User: The target is a DUF2000 domain-containing protein from Burkholderiales.

Target sequence: MAYENNEMKFVAVVNRKHSLASILNALAHTAFGLSGKGVNPEHLLDYSNSASGFLAKIDEYPFIILDAKNSNQLQTLVSSVMSNQRIAYNVFTTSMIGTCAEAQLKATREALNDGLDFVVVVLFGAREDVDPLTRKFSLTKGEMP

Starting minibinder sequence: HKLTKEEQIQQRANAIKAGPAWAKVNNGGKLTEEEKKALEDYNEDYRRDAEEDGRPFDAFDFN

Predicted complex (target, then binder):
Amino acid sequence: MAYENNEMKFVAVVNRKHSLASILNALAHTAFGLSGKGVNPEHLLDYSNSASGFLAKIDEYPFIILDAKNSNQLQTLVSSVMSNQRIAYNVFTTSMIGTCAEAQLKATREALNDGLDFVVVVLFGAREDVDPLTRKFSLTKGEMP
Amino acid sequence: HKLTKEEQIQQRANAIKAGPAWAKVNNGGKLTEEEKKALEDYNEDYRRDAEEDGRPFDAFDFN
């Protein structure tokens, strides 16, 4: 079957230099933050379980997680998408980790380029737009170094 | 043997310049000499890292 253009997806690229715990935390924040940038809830499905009574909302888009070797690879990715109106992106840097939001905002604002340590970049867009920019990264296999 | 601070700064600058050049290649644009240089510098940085780690080299393809 031929692929139809316009299929949308999330692609997260994670920095293998960071611990699994740090990557997971950063990924959760970064993906959640995309909803505030217009990638949002009309594509959520409501799941219920009759026995327990729980309700859940889960998005219906594919969500692919890939590995980058270092922060420079993530910098290049961000620099490649910043002007692209067809791709939504979000980033997480270590400057966003701290004891309070005020300090985190200041540290992020004031970091110099060589002081930015990227942990995660998440993209959302059509396959035809996102795949060329992400094809060099490897699939995350579920084990971390 | 490890990168100096100056080398780290230069590698990040190369990474920043490579992004827009690579986006231009993916959109079918013709690179300027400065943009070709940006991708070449990034590829050299990445090649060096791969050799030191014993990893396969996977360069940006812009030709």
């Amino acid at each position: 079957m031929a692929y139809e253009n316009n299929e949308m997806k999330f692609v997260a690229v994670v920095n293998r230099k960071h611990s699994l715990a740090s990557i997971l935390n950063a990924l959760a924040h970064t993906a959640f933050g995309l909803s505030g940038k217009g990638v949002n809830p009309e594509h959520l499905l409501d799941y219920s379980n009759s026995a327990s009574g729980f309700l859940a909302k889960i998005d219906e888009y594919p969500f692919i997680i890939l590995d980058a070797k270092n922060s420079n690879q993530l910098q290049t990715l961000v620099s490649s998408v910043m002007s692209n109106q067809r791709i939504a992106y979000n980033v997480f840097t270590t400057s966003m980790i701290g004891t309070c939001a005020e300090a985190q905002l200041k540290a992020t604002r004031e970091a110099l380029n060589d002081g930015l340590d990227f942990v995660v970049v998440v993209l959302f867009g059509a396959r035809e737009d996102v795949d060329p920019l992400t094809r060099k990264f490897s699939l995350t296999k579920g084990e971390m170094p | 043997h490890k990168l100096t601070k100056e080398e780290q700064i230069q590698q990040r600058a190369n990474a920043i310049k490579a992004g827009p050049a690579w986006a231009k290649v993916n959109n079918g644009g013709k690179l300027t000499e400065e943009e070709k240089k940006a991708l070449e510098d990034y590829n050299e940085d990445y090649r060096r890292d791969a050799e030191e780690d014993g990893r396969p080299f996977d360069a940006f393809d812009f030709n």

All structures and outcomes here are computed predictions, not measurements.

The first trial is R12E. The binder's Arg12, in helix 1, hydrogen-bonds to target Ser71, Asn72 and the backbones of Asn113 and Leu116, and lies against Gln75, Asn113 and Asp114. Is R12E predicted to harm binding?

Reply: Yes, it is predicted to be harmful. The variant has no reliable pose. Glutamate is shorter and cannot donate arginine's hydrogen bonds, and target Asp114 may repel it.

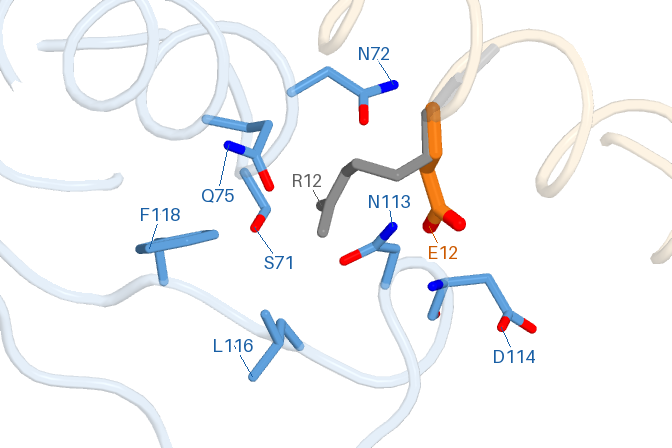
R12E laid onto the reference pose near target Ser71, Asn72 and Asp114, with the old side chain gray, the new one orange and target residues blue. These views use one predicted model apiece and draw its polar contacts as dashes; the discussion ignores those that don't recur across predictions.

User: Binder Ile16, in helix 1, rests against target Gln75 and Asn113. In which direction is I16R expected to move binding?

Reply: Downward: predicted binding deteriorates. The binder's placement becomes uncertain, but a long, charged side chain probably fits poorly where compact isoleucine sat.

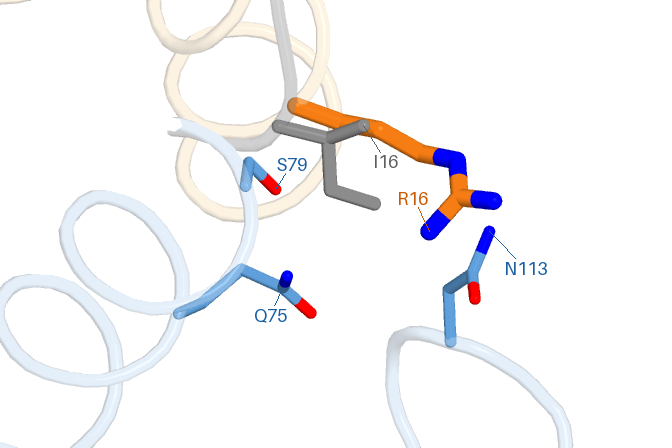
I16R laid onto the reference pose near target Gln75, Ser79 and Asn113.

User: Trp22, in the same helix, contacts target Leu133 and Lys136. What is the predicted consequence of W22F?

Reply: Essentially none, so the reference stays. Phe22 contacts target Thr76 instead, while binder Tyr46 meets target Lys69 and binder Asp53 pairs with target Lys17. These gains may offset the smaller ring.

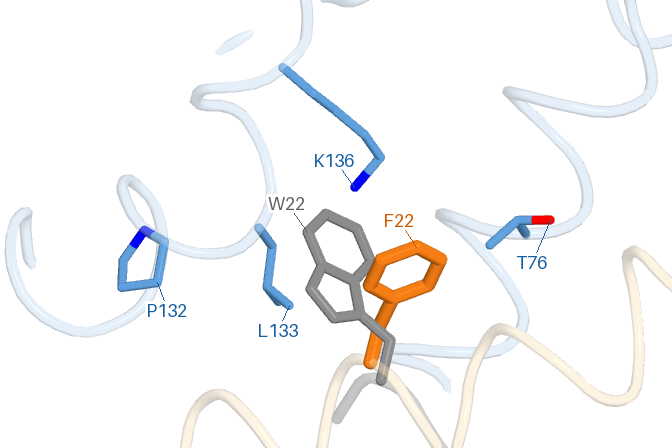
W22F with target Thr76, Leu133 and Lys136.

User: Back at binder Ile16, against target Gln75 and Asn113, is predicted binding better after I16P, or not?

Reply: It is predicted to be worse, and no dependable pose emerges. Proline may distort helix 1, and like arginine it removes a branched hydrocarbon that seems to suit this spot.

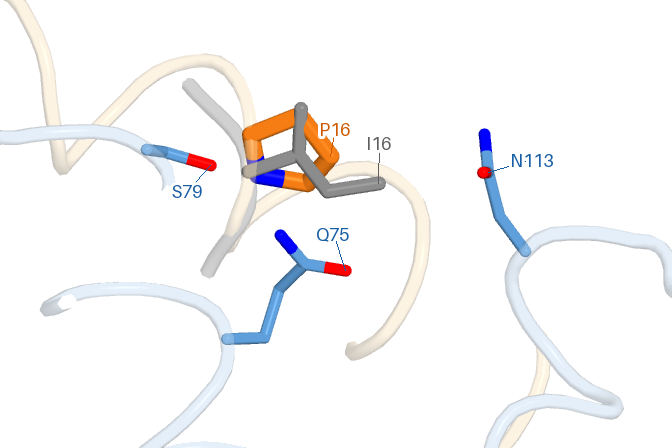
I16P laid onto the reference pose near target Gln75, Ser79 and Asn113.

User: Asp49, in the binder's helix 2, only grazes target Asn70. If the binder carried D49E, would modelled binding get stronger?

Reply: Yes, it is predicted to strengthen, and D49E joins the reference. Glu49 forms a salt bridge with target Lys17 and a hydrogen bond with Asn70, probably because the extra methylene brings the same charge within reach. Binder Asn26 and Tyr46 also gain contacts with target Pro132 and Lys69, respectively.

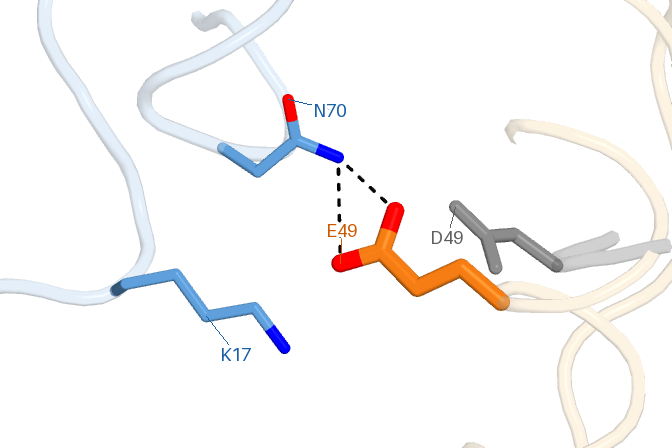
D49E with target Lys17 and Asn70.

User: Binder Tyr42, in helix 2, lightly touches target Asn72, Gln73 and Thr76. Would the predictions prefer Y42N over the reference?

Reply: No, the reference is predicted to bind far better, and the variant cannot be placed reliably. Such light contacts do not explain so large a loss; the ring may support the binder's own fold.

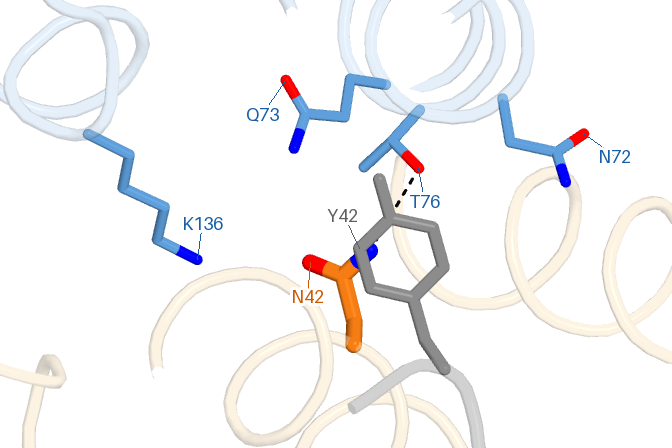
Y42N with target Asn72, Gln73 and Thr76.

User: Binder Trp22 now rests on target Leu133. With Glu49 present, is W22F expected to be harmful?

Reply: Yes, this time it is predicted to harm binding, leaving no trustworthy pose. The same mutation was neutral earlier, so tolerance of the smaller ring seems to depend on the rest of the binder.

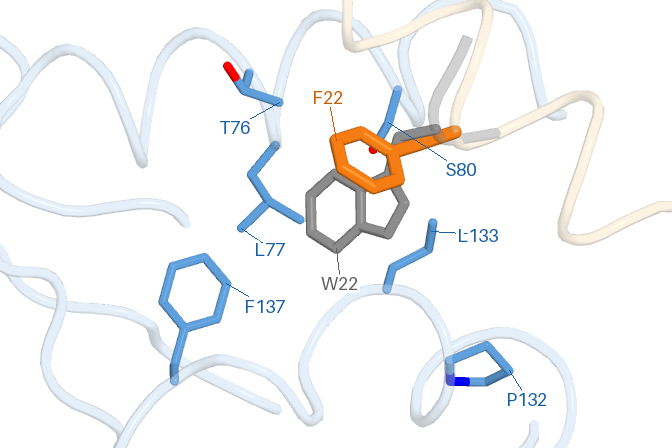
W22F with target Thr76, Pro132 and Leu133.

User: Returning to binder Tyr42, which brushes target Asn72, Gln73 and Thr76, which way does Y42P move predicted binding?

Reply: Sharply downward in the prediction, again without a reliable pose. Proline may disrupt helix 2, but asparagine also fares badly, suggesting that losing tyrosine is the shared problem.

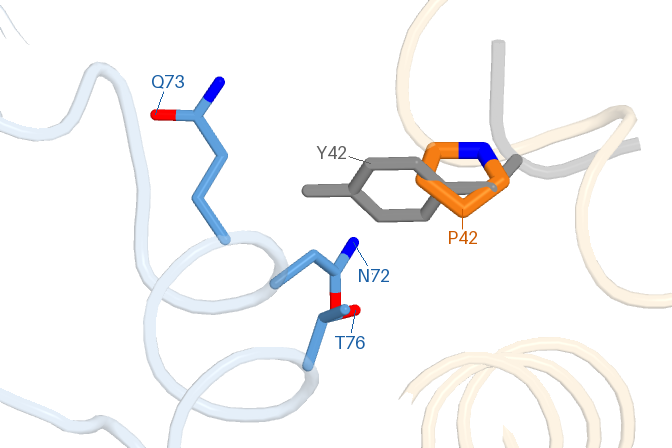
Y42P laid onto the reference pose near target Asn72, Gln73 and Thr76.

User: Binder Arg12 hydrogen-bonds to target Ser71, Asn72, Asn113 and Leu116. What consequence is expected from R12K?

Reply: Predicted binding becomes much weaker, and the pose is uncertain. Lysine keeps the positive charge, so this result and R12E together suggest that the site needs arginine's flat guanidinium group, which donates hydrogen bonds in several directions.

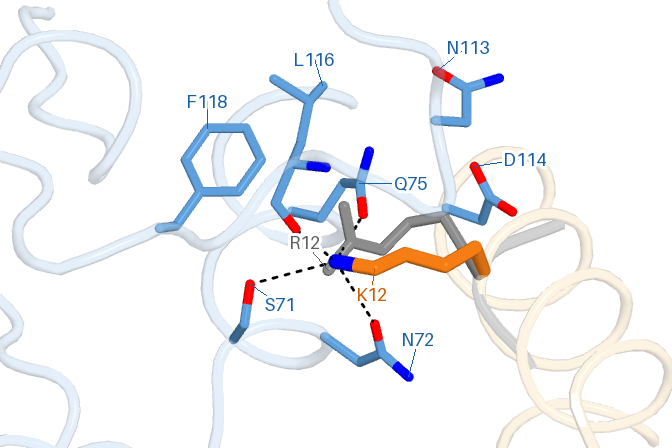
R12K with target Ser71, Asn72, Asn113 and Leu116.

User: Binder Tyr46, in helix 2, lies against target Lys69 and Gln73. Is modelled binding better after Y46D, or not?

Reply: Yes, it is predicted to be far better, and Y46D is carried forward. Asp46 only skims target Asn70 and Gln73, while binder Asn26 gains contact with target Leu133. These contacts hardly explain the size of the gain, though a negative charge may suit the nearby target lysines.

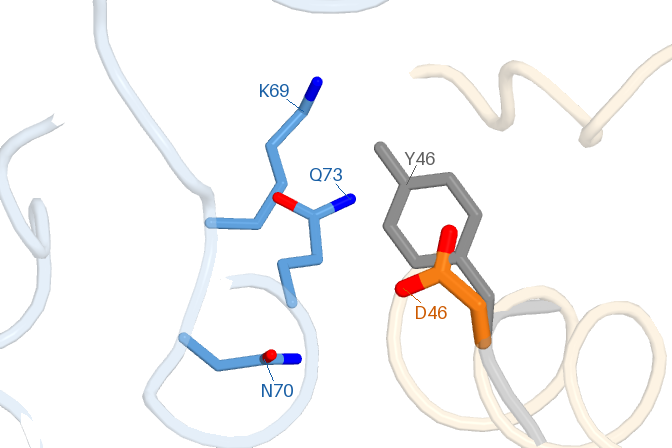
Y46D with target Lys69, Asn70 and Gln73.

User: In this reference, binder Trp22 leans on target Arg135. With W22N, would predicted binding get stronger?

Reply: No, it is expected to weaken greatly. Asn22 scarcely reaches target Leu133. Binder Asp46 gains a salt bridge with target Lys69, but that apparently cannot replace tryptophan's broad surface.

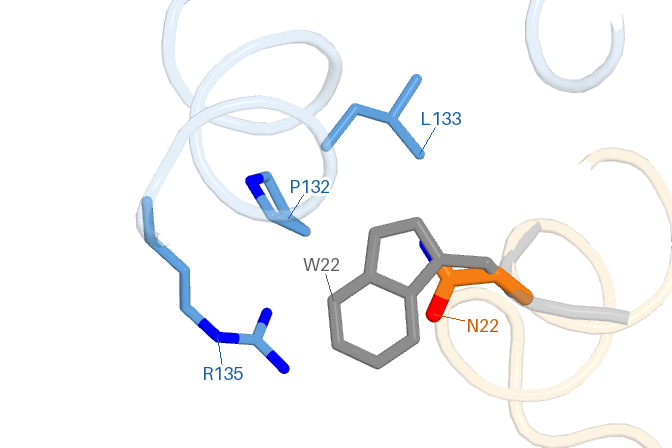
W22N with target Pro132, Leu133 and Arg135.

User: Binder Asn26, in helix 1, touches target Pro132 and Leu133 and hydrogen-bonds to the Pro132 backbone. Would the predictions favor N26Y?

Reply: No, the reference is predicted to bind better. Tyr26 keeps only the packing against Pro132, and binder Phe60 loses its contacts with target Thr76 and Lys136. The small amide probably supplies a hydrogen bond that the bulky ring cannot reproduce.

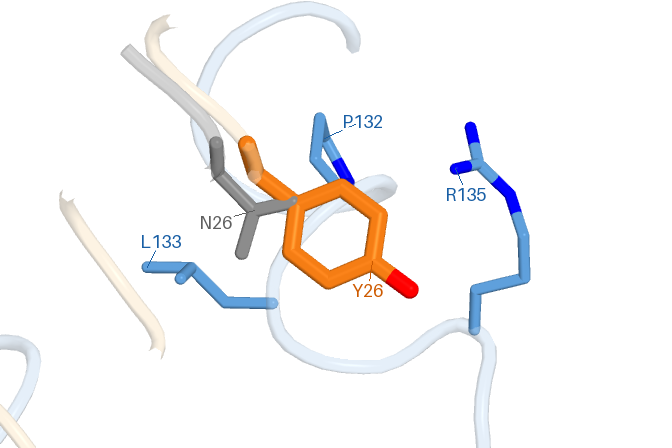
N26Y with target Pro132, Leu133 and Arg135.

User: Asp58, in the binder's terminal loop, makes a backbone hydrogen bond to target Lys136. Is D58Q predicted to be harmful?

Reply: Yes, modelled binding weakens. Gln58 makes only glancing contact with Lys136. Removing the negative charge may loosen the loop's hold on that lysine.

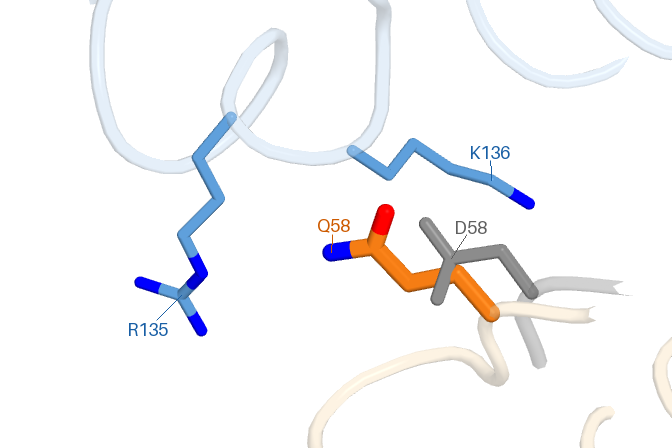
D58Q with target Arg135 and Lys136.

User: Binder Ala15, in helix 1, sits against target Asn72 and Gln75, and its backbone hydrogen-bonds to Thr76. In which direction does A15I shift predicted binding?

Reply: Downward: computed binding deteriorates greatly, with no dependable pose. The helix probably lies too close to the target here to admit a branched side chain.

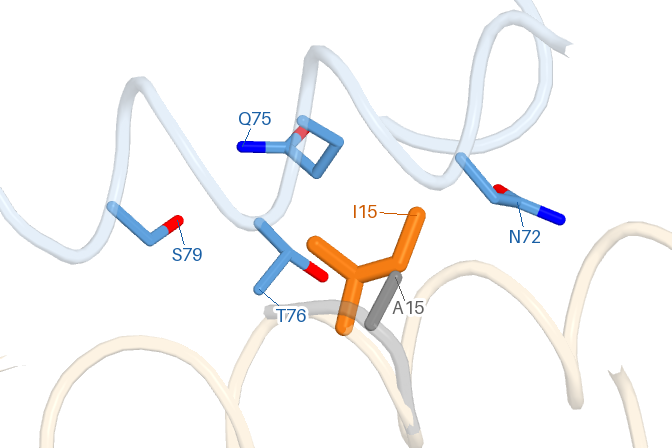
A15I laid onto the reference pose near target Asn72, Gln75 and Thr76.

User: Ala59, in the binder's loop, just grazes target Lys136. What consequence is predicted for A59P?

Reply: Modelled binding becomes stronger, and A59P enters the reference. The Pro59 backbone hydrogen-bonds to Lys136, and binder Asp58 gains a salt bridge to the same lysine, although binder Asn26 loses contact with target Leu133. Proline may stiffen the loop in a useful shape.

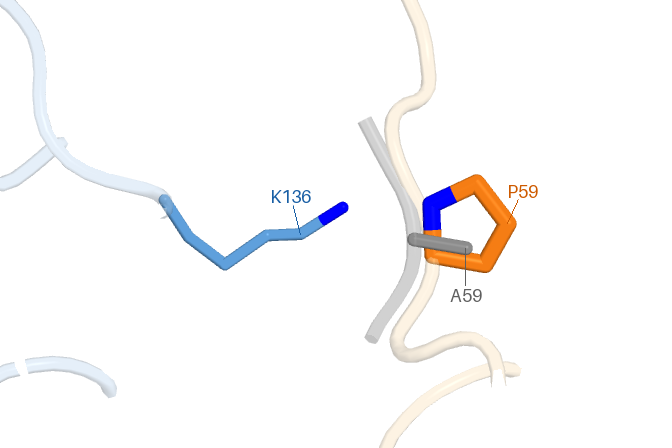
A59P with target Lys136.

User: Arg55, also in that loop, touches target Lys69, bringing like charges together. Is predicted binding better after R55E, or not?

Reply: Not better; the prediction is about unchanged, so Arg55 stays. Glu55 forms a salt bridge with target Arg16, and binder Asp46 pairs with target Lys69 and Lys136. However, binder Asn26 loses its hydrogen bonds to target Pro132 and Arg135, and binder Asp58 loses its bridge to Lys136. The gains and losses may cancel.

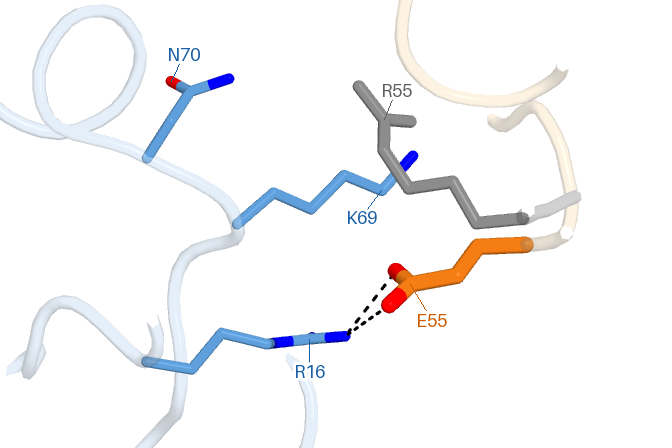
R55E with target Arg16, Lys69 and Asn70.

User: Binder Pro20, in helix 1, rests on target Ser79. If the binder carried P20I, would modelled binding strengthen?

Reply: No, it is predicted to weaken greatly. Ile20 hardly meets Ser79, and binder Trp22 and Asn26 lose their respective holds on target Arg135 and Pro132. Binder Tyr42 gains contact with target Thr76 and Lys136, and binder Glu49 with target Lys69. Proline may set a local shape that positions the residues after it.

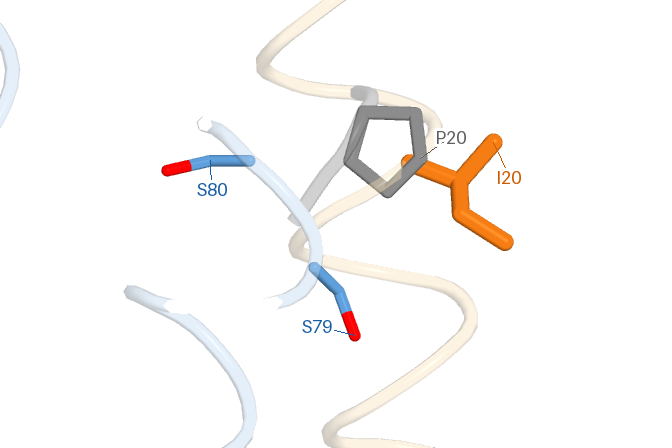
P20I with target Ser79 and Ser80.

User: Phe60, in the binder's loop, contacts target Thr76. Would F60L be preferred in the predictions?

Reply: No, neither is predicted to bind better, so Phe60 stays. Leu60 only brushes target Lys136. Binder Asn26 loses its hydrogen bond to target Pro132, while binder Arg55's charge is no longer close to target Lys69, possibly an even trade.

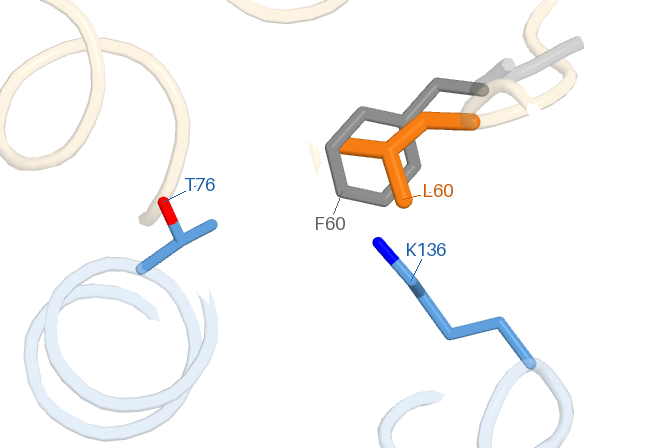
F60L with target Thr76 and Lys136.

User: Binder Ala23, in helix 1, sits against target Ser80. Is A23L expected to harm binding?

Reply: Yes, it is predicted to be harmful. Leu23 reaches target Leu133 as well as Ser80, but binder Trp22 shifts from target Arg135 to Thr76. The added bulk may displace its neighbor from a better position.

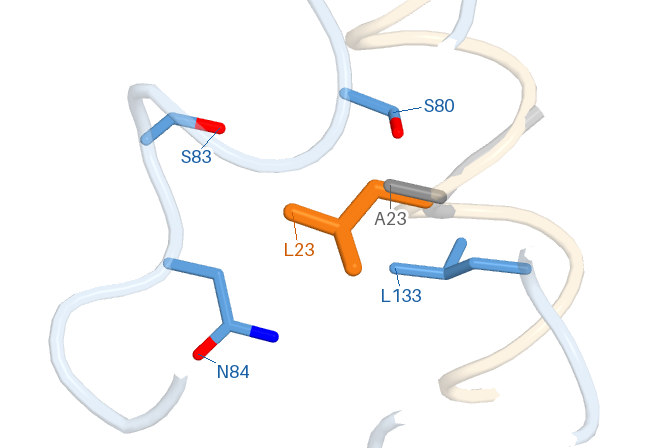
A23L with target Ser80 and Leu133.

User: Which design ranks best overall?

Reply: The one carrying D49E, Y46D and A59P. It is predicted to bind far better than the start, and its interface is modelled with confidence.

Final sequence: HKLTKEEQIQQRANAIKAGPAWAKVNNGGKLTEEEKKALEDYNEDDRREAEEDGRPFDPFDFN

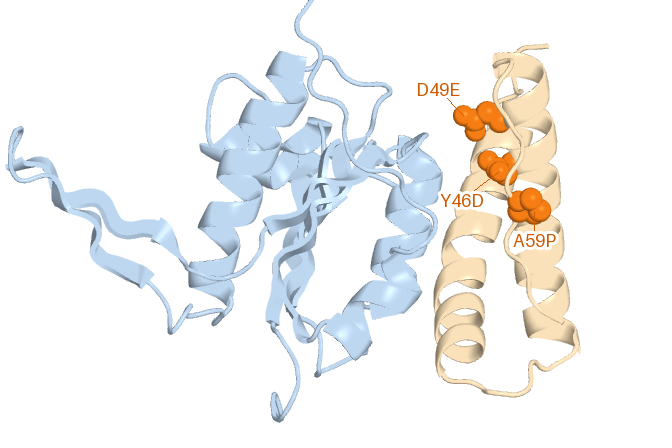
The final complex, with the target pale blue, the binder pale orange and the side chains changed by Y46D, D49E and A59P as orange spheres.

User: What does this target want from a binder?

Reply: On the binder's helix 1, the predictions favor Arg12 for hydrogen bonds to target Ser71, Asn72, Asn113 and Leu116, and Ile16 for packing against target Gln75 and Asn113. They also favor Pro20 on target Ser79, the large Trp22 ring against target Arg135 and Lys136, and the Asn26 amide beside target Pro132 and Arg135. Binder positions 15 and 23 do best kept small.

On helix 2 and the loop, they favor acidic side chains near the target's lysines: Glu49 reaching Lys17, Asp58 pairing with Lys136, and aspartate over tyrosine at 46. Binder Pro59 and Tyr42 are also preferred, while positions 55 and 60 tolerate the mutations tried.

The predictions argue against replacing binder Arg12, even with lysine, shrinking Trp22, adding bulk at 15, 23 or 26, and putting proline at 16 or 42. They also caution against assuming that a residue with little target contact, such as Tyr42, is free to change.